Scientist: The target is a DUF424 domain-containing protein from Archaea, with this sequence: MICARIISSDAGSILAACDKELLGKTFSEGDISLTVDENFYGNEEVDAETFKEMLKSSGIANLVGENCVSIAIELGLVTEKTVLKIEGIPHAQILNL

The starting nanobody, numbered sequentially along its chain, is: QVQLVESGGGLVQAGGSLRLSCAASGFSISLYMVGWYRQAPGKEREFVAAINSVGTITYYADSVKGRFTISRDNAKNTVYLQMNSLKPEDTAVYYCAVGRAGSDDPYDEYDYWGQGTQVTVSS

Predicted starting complex, target first:
């Protein structure tokens, strides 16, 4: 399942989404630390269809997890080149859809 | 006019703490990675810490891990470096820098740099 929410910011709305099982976890590899902060990602579950619609309508997105990132890649919104992996967990950022 | 202004530096005893701020004006940092670098006299500028655009990924040099914490407050257009357990070897001018949009590589080219703030740690 995917947790997703829209965050208001001075740069516009940000879609924050993560795979639900990753919420609250921290992953570290070398000098990199990834925190899947519930305050940022929230805990509101969405189905994959709803998540795809949110991705298509968002200019800025921050995604963590295989499900979130693979859907964004399938839609052509993220390339594998821009995916950062920490302990095998993919993280991707979308800017300017 | 685009500016980065560091503040919070000063003189502190070894074992003490300081909190550095990097305030941006003329642009929003909400879409950018921000890094902290430092340069001691006679040494090359070295990486200290970086934080991605939304604060979910942080990077630390080995020499500061566990002692320094980078954070950001995009609503205030500011990045912070909390420095605890300071050592004399942390003495340097500390610079903040803003990366290019969409970059998540802390060693990539940074587009804007601040003027620096002096941190001096006495023994």
């Amino acid at each position: 399942m995917i947790c997703a929410r829209i965050i208001s910011s001075d740069a516009g709305s940000i879609l924050a989404a993560c795979d639900k099982e990753l919420l609250g976890k921290t992953f570290s590899e070398g000098d990199i630390s990834l925190t899947v902060d519930e305050n940022f990602y929230g805990n509101e579950e969405v189905d994959a269809e709803t998540f795809k619609e949110m991705l298509k309508s968002s200019g800025i997105a921050n995604l963590v997890g295989e499900n979130c990132v693979s859907i964004a890649i399938e839609l052509g919104l993220v390339t594998e080149k821009t995916v950062l992996k920490i302990e095998g967990i993919p993280h991707a950022q979308i800017l300017n859809l | 006019q685009v500016q980065l202004v560091e503040s919070g530096g000063g003189l502190v005893q070894a074992g003490g703490s300081l909190r550095l701020s990097c305030a941006a004006s003329g642009f929003s940092i909400s879409l950018y990675m921000v890094g902290w670098y430092r340069q001691a006299p006679g040494k090359e500028r070295e990486f200290v810490a970086a934080i991605n655009s939304v604060g979910t990924i942080t990077y630390y040099a080995d020499s500061v891990k566990g002692r320094f914490t980078i954070s950001r407050d995009n609503a205030k257009n500011t990045v912070y470096l909390q420095m605890n357990s300071l050592k004399p070897e942390d003495t340097a001018v500390y610079y903040c820098a803003v990366g290019r949009a969409g970059s998540d590589d802390p060693y990539d080219e940074y587009d804007y740099w601040g003027q620096g703030t002096q941190v001096t740690v006495s023994s």

Colleague: Every structure and binding outcome here is a computed prediction rather than a measurement.

Scientist: The first trial is I57S, in CDR2, where the isoleucine packs against the target's L34, L84 and H91. How does it change binding?

Colleague: It is predicted to erode binding, so the starting design remains our template, the best so far. The variant has no reliable docked position. Serine is probably too small and polar to cover that largely hydrophobic patch.

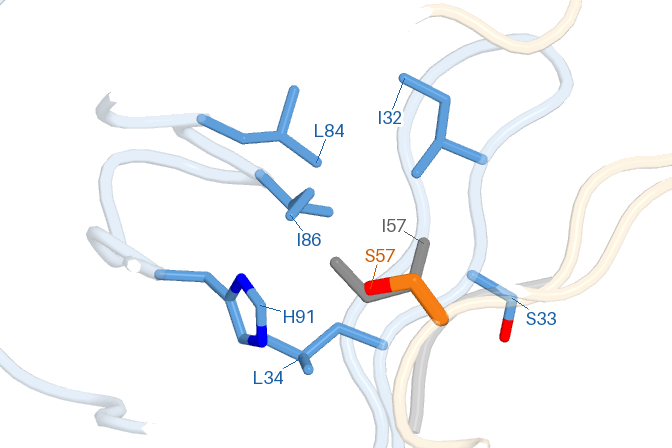
I57S overlaid on the template's pose near target L34, L84 and H91, with the old side chain gray, the new one orange and target residues blue. The close-ups each come from a single predicted structure, whose polar contacts are dashed; the text follows the consensus of the predictions, so the two can differ.

Scientist: Does I57Y, replacing the same isoleucine, strengthen binding?

Colleague: No, predicted binding gets weaker, again without a dependable pose. A rigid ring may not fit where isoleucine does, which suggests that this spot needs a medium-sized aliphatic side chain.

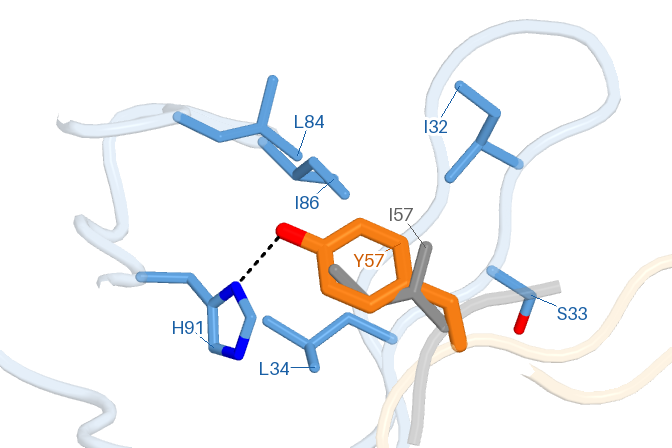
I57Y beside target L34, L84 and H91.

Scientist: S53 in CDR2 hydrogen-bonds to the target's Q93. Does S53R strengthen or weaken the complex?

Colleague: It weakens the modelled complex, and the placement becomes uncertain. Arginine's positive charge may be poorly accommodated near the target's hydrophobic L95.

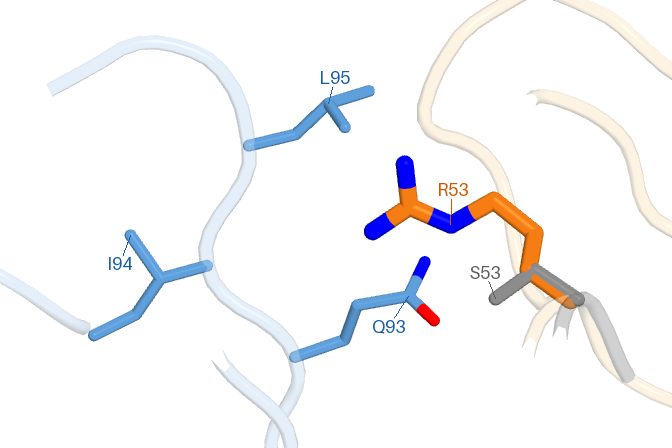
S53R overlaid on the template's pose near target Q93, I94 and L95.

Scientist: D104 in CDR3 makes no consistent contact with the target. Is D104Y favourable or unfavourable?

Colleague: Strongly favourable in the predictions, and it becomes the template. The tyrosine packs against the target's L84, H91 and Q93, hydrogen-bonding to H91 and the Q93 backbone. The binder's G102 backbone also bonds to Q93, while S53 loses that bond and I57 leaves target L84. The gain probably comes from anchoring CDR3 on the target's strands with a ring that both buries surface and makes polar contacts.

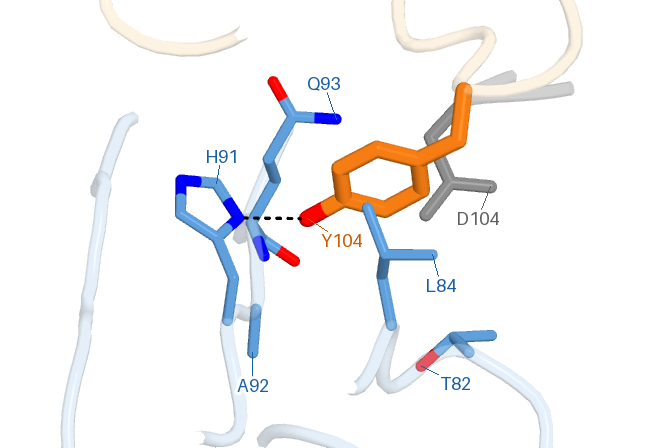
D104Y with target L84, H91 and Q93.

Scientist: The next trial pairs L31Y with Y104N. L31 in CDR1 rests on the target's A11 and L97, and Y104 on its L84, H91 and Q93. Would this bind better or worse than the template?

Colleague: Far worse, by prediction, with no trustworthy pose. Asparagine can hydrogen-bond but cannot replace the ring's packing, and tyrosine may crowd position 31. The pair doesn't tell us how to divide the blame.

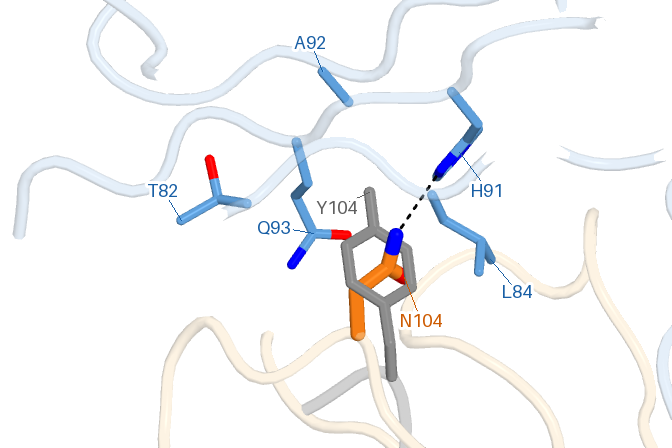
Y104N near target L84, H91 and Q93.

Scientist: T56 in CDR2 pairs backbone to backbone with the target's T35 and touches its helical residues F40 and Y41. Should I prioritize T56V?

Colleague: Yes, predicted binding rises, and this is the new template. Valine keeps those contacts and adds the target's L34, although the binder's Y104 loses its bond to the backbone of target Q93. Threonine's hydroxyl had no steady partner on the target, so exchanging it for a methyl probably improves packing at little cost.

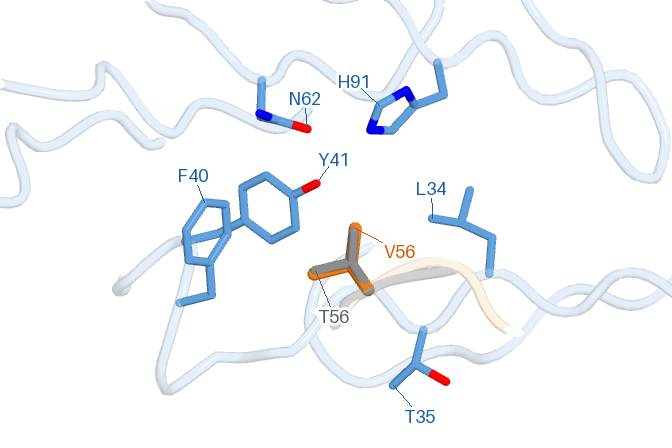
T56V among target L34, T35, F40 and Y41.

Scientist: Y104 still packs on the target's L84, H91 and Q93, and now bonds to both the side chain and backbone of H91. What does Y104T do to binding?

Colleague: It sharply erodes predicted binding, and the variant finds no convincing pose. Threonine has a hydroxyl too, but presumably lacks the reach and broad face to stand in for tyrosine.

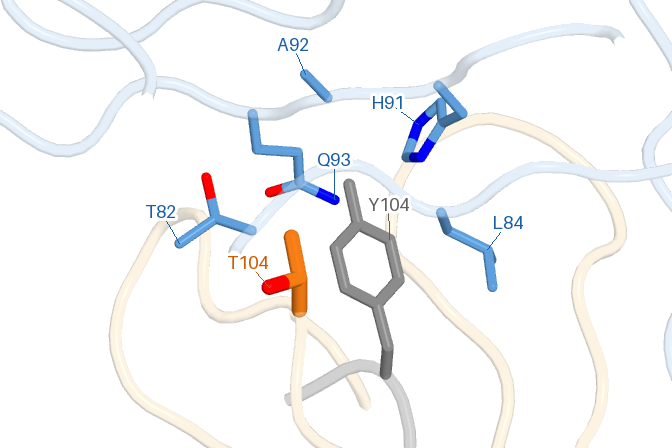
Y104T near target L84, H91 and Q93.

Scientist: S30 in CDR1 hydrogen-bonds to the target's D10, and T58 in CDR2 pairs with the backbone of its S33. Do S30D and T58L together strengthen binding?

Colleague: No, it is expected to get much weaker. L58 keeps the backbone pairing, but D30 now lies against the target's S9. The binder's S28 also loses its bond to target D10, while L31 picks up target I60. Repulsion between the aspartates is plausible, and leucine favors a strand less than threonine does, but neither substitution is tested alone.

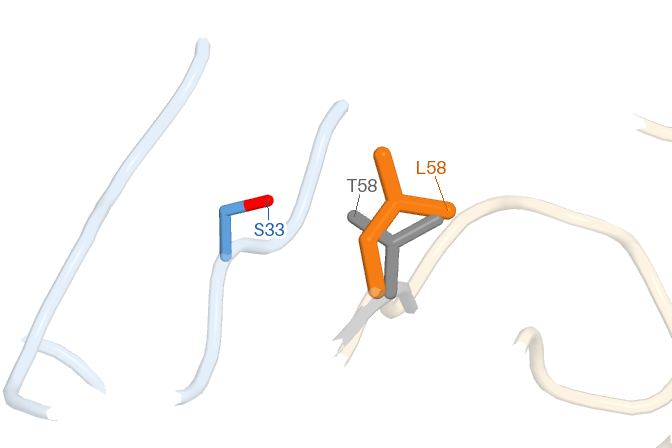
T58L beside target S33.

Scientist: V54 in CDR2 packs against the target's F40. Does V54Q strengthen or weaken the complex?

Colleague: The prediction is that it weakens it. Glutamine still touches F40, so the contacts alone don't explain the drop. A longer, more flexible side chain may sit less snugly against the ring.

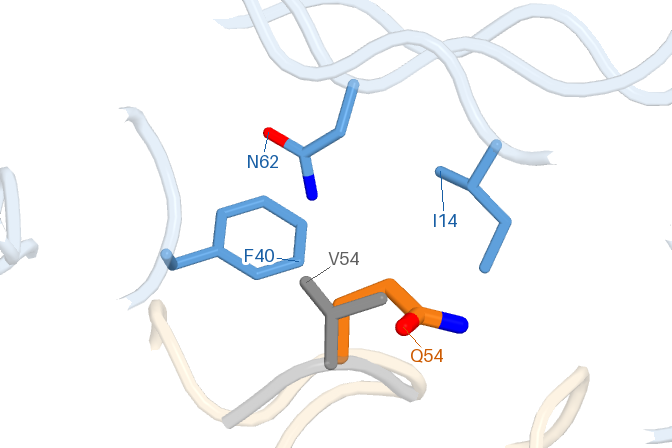
V54Q with target I14, F40 and N62.

Scientist: Now take L31I with A101V. L31 contacts the target's A11 and L97, while A101 in CDR3 only grazes its L95. Favourable or unfavourable?

Colleague: Very unfavourable as modelled, with no settled binding position. Both substitutions add branching next to the backbone, which could crowd the interface or reshape the loops. Either or both might be responsible.

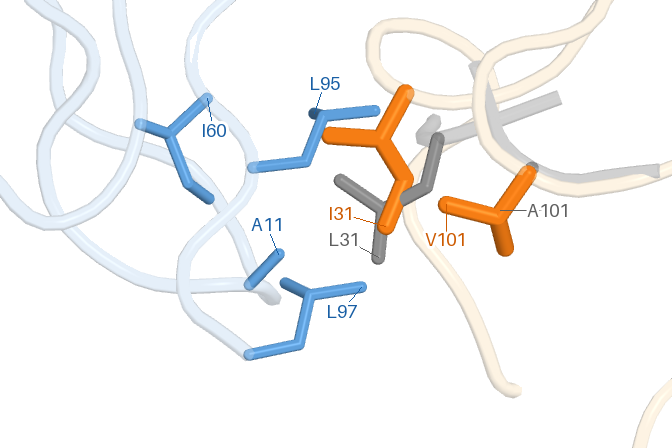
L31I and A101V near target A11, I60, L95 and L97.

Scientist: S53 now hardly reaches the target's Q93, while V56 packs on its L34, F40 and Y41 and pairs with T35. Would S53W with V56D bind better or worse than the template?

Colleague: Better, according to the prediction, and both are carried forward. W53 packs on the target's I14, I60 and L95 and hydrogen-bonds to Q93. D56 keeps L34 and the T35 pairing, and bonds to the target's Y41, N62 and H91. Tryptophan appears to fill a hydrophobic area that serine left open, while aspartate finds enough polar partners to offset burying its charge. We can't credit either separately.

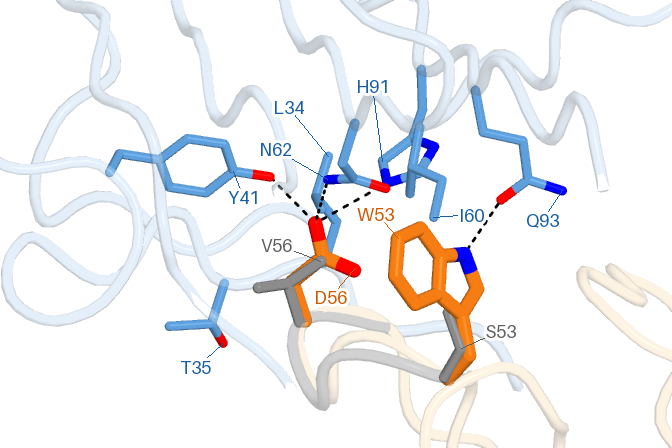
V56D and S53W among target Y41, I60, N62, H91 and Q93.

Scientist: In this template, I57 packs only on the target's H91, and A101 brushes its L95. Should I prioritize I57L with A101S?

Colleague: There's no particular reason to, since predicted binding is about unchanged, and the template stays. L57 reaches the target's L34 and L84 as well as H91, and S101 lightly touches its L95 and L97. Both substitutions roughly preserve size, and the extra contacts bring no evident gain.

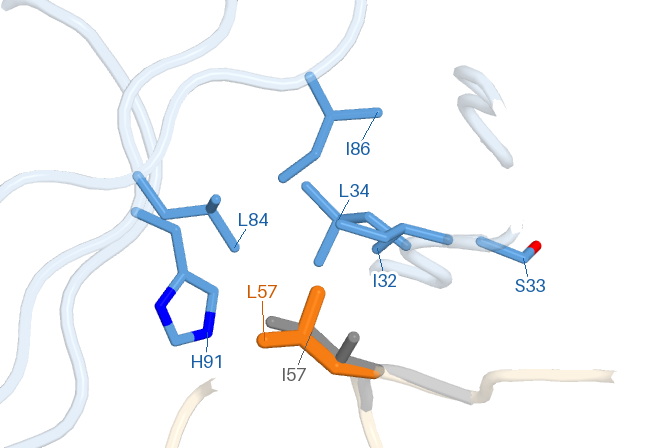
I57L with target L34, L84 and H91.

Scientist: V54 now sits against both F40 and N62 of the target. How does V54L change binding?

Colleague: It lowers predicted binding. Leucine keeps N62 but loses F40, even though the binder's D56 picks up that ring and W53 adds packing on target Q93. As with glutamine, a side chain longer than valine seems to fit poorly.

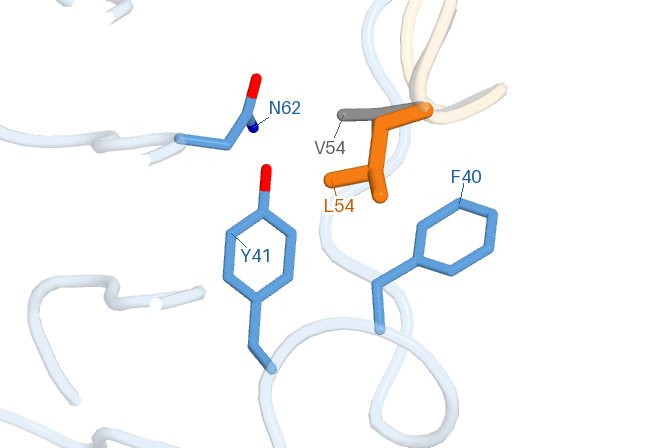
V54L near target F40, Y41 and N62.

Scientist: Does V54L strengthen binding when joined by D108E, at a CDR3 position with no lasting target contact?

Colleague: No, computed binding is weaker than the template's. L54 again holds the target's N62 without F40, and E108 makes no steady contact either. The result resembles V54L alone, so the longer acid seems to add little.

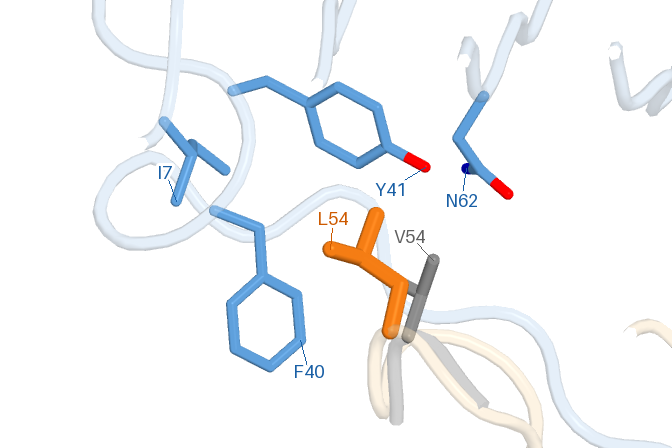
V54L with target I7, F40, Y41 and N62.

Scientist: Y104W replaces the tyrosine that packs on the target's L84, H91 and Q93 and bonds to H91. Does it strengthen or weaken the complex?

Colleague: It greatly weakens the predicted complex. Tryptophan makes no consistent target contact. The binder's W53 also loses target L95, and G102 loses its bond to target Q93. Being aromatic is apparently not enough: the site seems to need tyrosine's shape, and perhaps its hydroxyl.

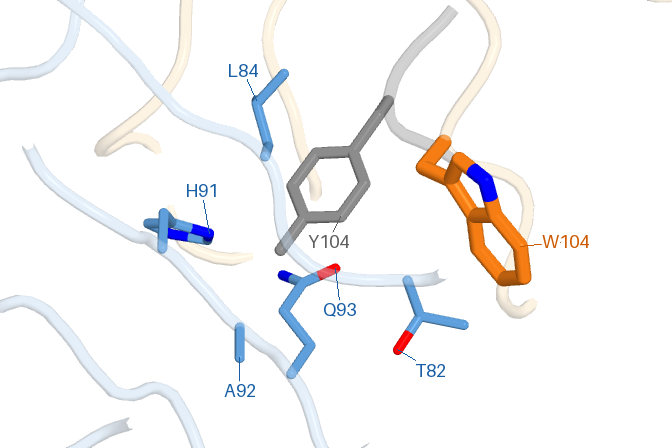
Y104W near target L84, H91 and Q93.

Scientist: I57 touches the target's H91, and G102 in CDR3 bonds through its backbone to the target's Q93. Is I57L with G102S favourable or unfavourable?

Colleague: Neither; it looks neutral in the predictions, so we keep the template. L57 again contacts the target's L34, L84 and H91. S102 only skims the target's Q93 and L95, but the binder's A101 takes over the backbone bond to Q93, which may compensate.

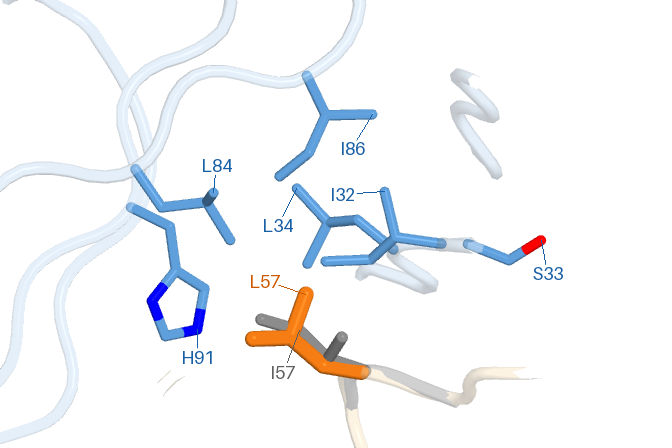
I57L beside target L34, L84 and H91.

Scientist: Consider V54L with G102S, changing the valine on the target's F40 and N62 and the glycine bonded to its Q93. Better or worse than the template?

Colleague: It is predicted to be far worse. L54 keeps only N62, and S102 just brushes target L95. The binder's A101 again bonds to target Q93, while L31 gains target I60 and D56 gains target F40. These contacts don't explain why the loss exceeds that of V54L alone. Perhaps disturbing both loops at once is harder to absorb.

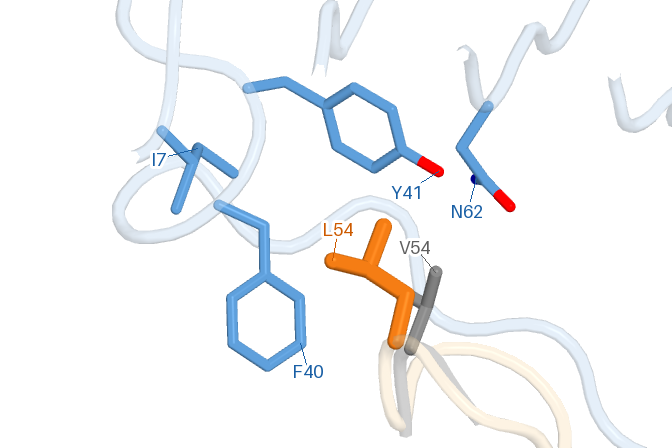
V54L near target I7, F40, Y41 and N62.

Scientist: Which design comes out best overall?

Colleague: The one carrying S53W, T56D and D104Y relative to the start. It is predicted to bind far better than the starting nanobody, with a confidently modelled interface. Its sequence is: QVQLVESGGGLVQAGGSLRLSCAASGFSISLYMVGWYRQAPGKEREFVAAINWVGDITYYADSVKGRFTISRDNAKNTVYLQMNSLKPEDTAVYYCAVGRAGSYDPYDEYDYWGQGTQVTVSS

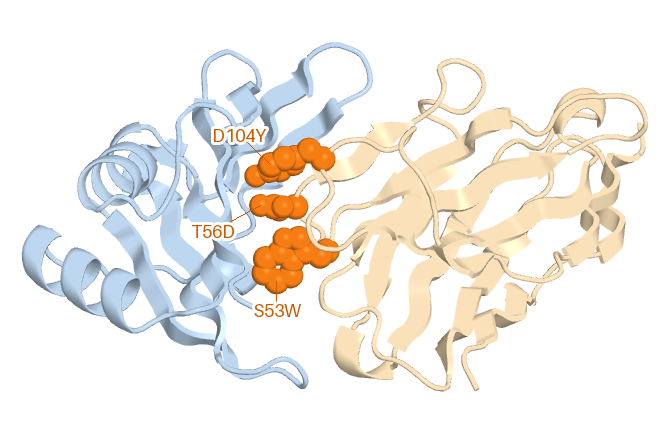
The whole final complex, with the target pale blue, the binder pale orange and side chains that differ from the start as orange spheres.

Scientist: What does this target want from a binder?

Colleague: The predictions favor a strand-like pairing, with binder positions 56, 58 and 60 bonded to the backbones of target T35, S33 and D31. Alongside it, the binder's Y59 packs on target I32, and K65 bonds to the backbone of target G30.

The clearest side-chain preference is tyrosine at 104, against the target's L84, H91 and Q93. The predictions also favor tryptophan at 53, over the target's I14, I60 and L95, together with aspartate at 56, bonded to its Y41, N62 and H91. Keep compact valine at 54 and isoleucine at 57, where leucine also seems tolerated. The best design retains serines 28 and 30 facing target D10, leucine at 31, and a small, flexible glycine at 102.

The predictions argue against threonine or tryptophan at 104, arginine at 53, longer side chains at 54, and serine or tyrosine at 57. An acid facing target D10, a reshaped side chain at 31 and extra bulk at 101 also look risky, though that evidence comes only from paired substitutions.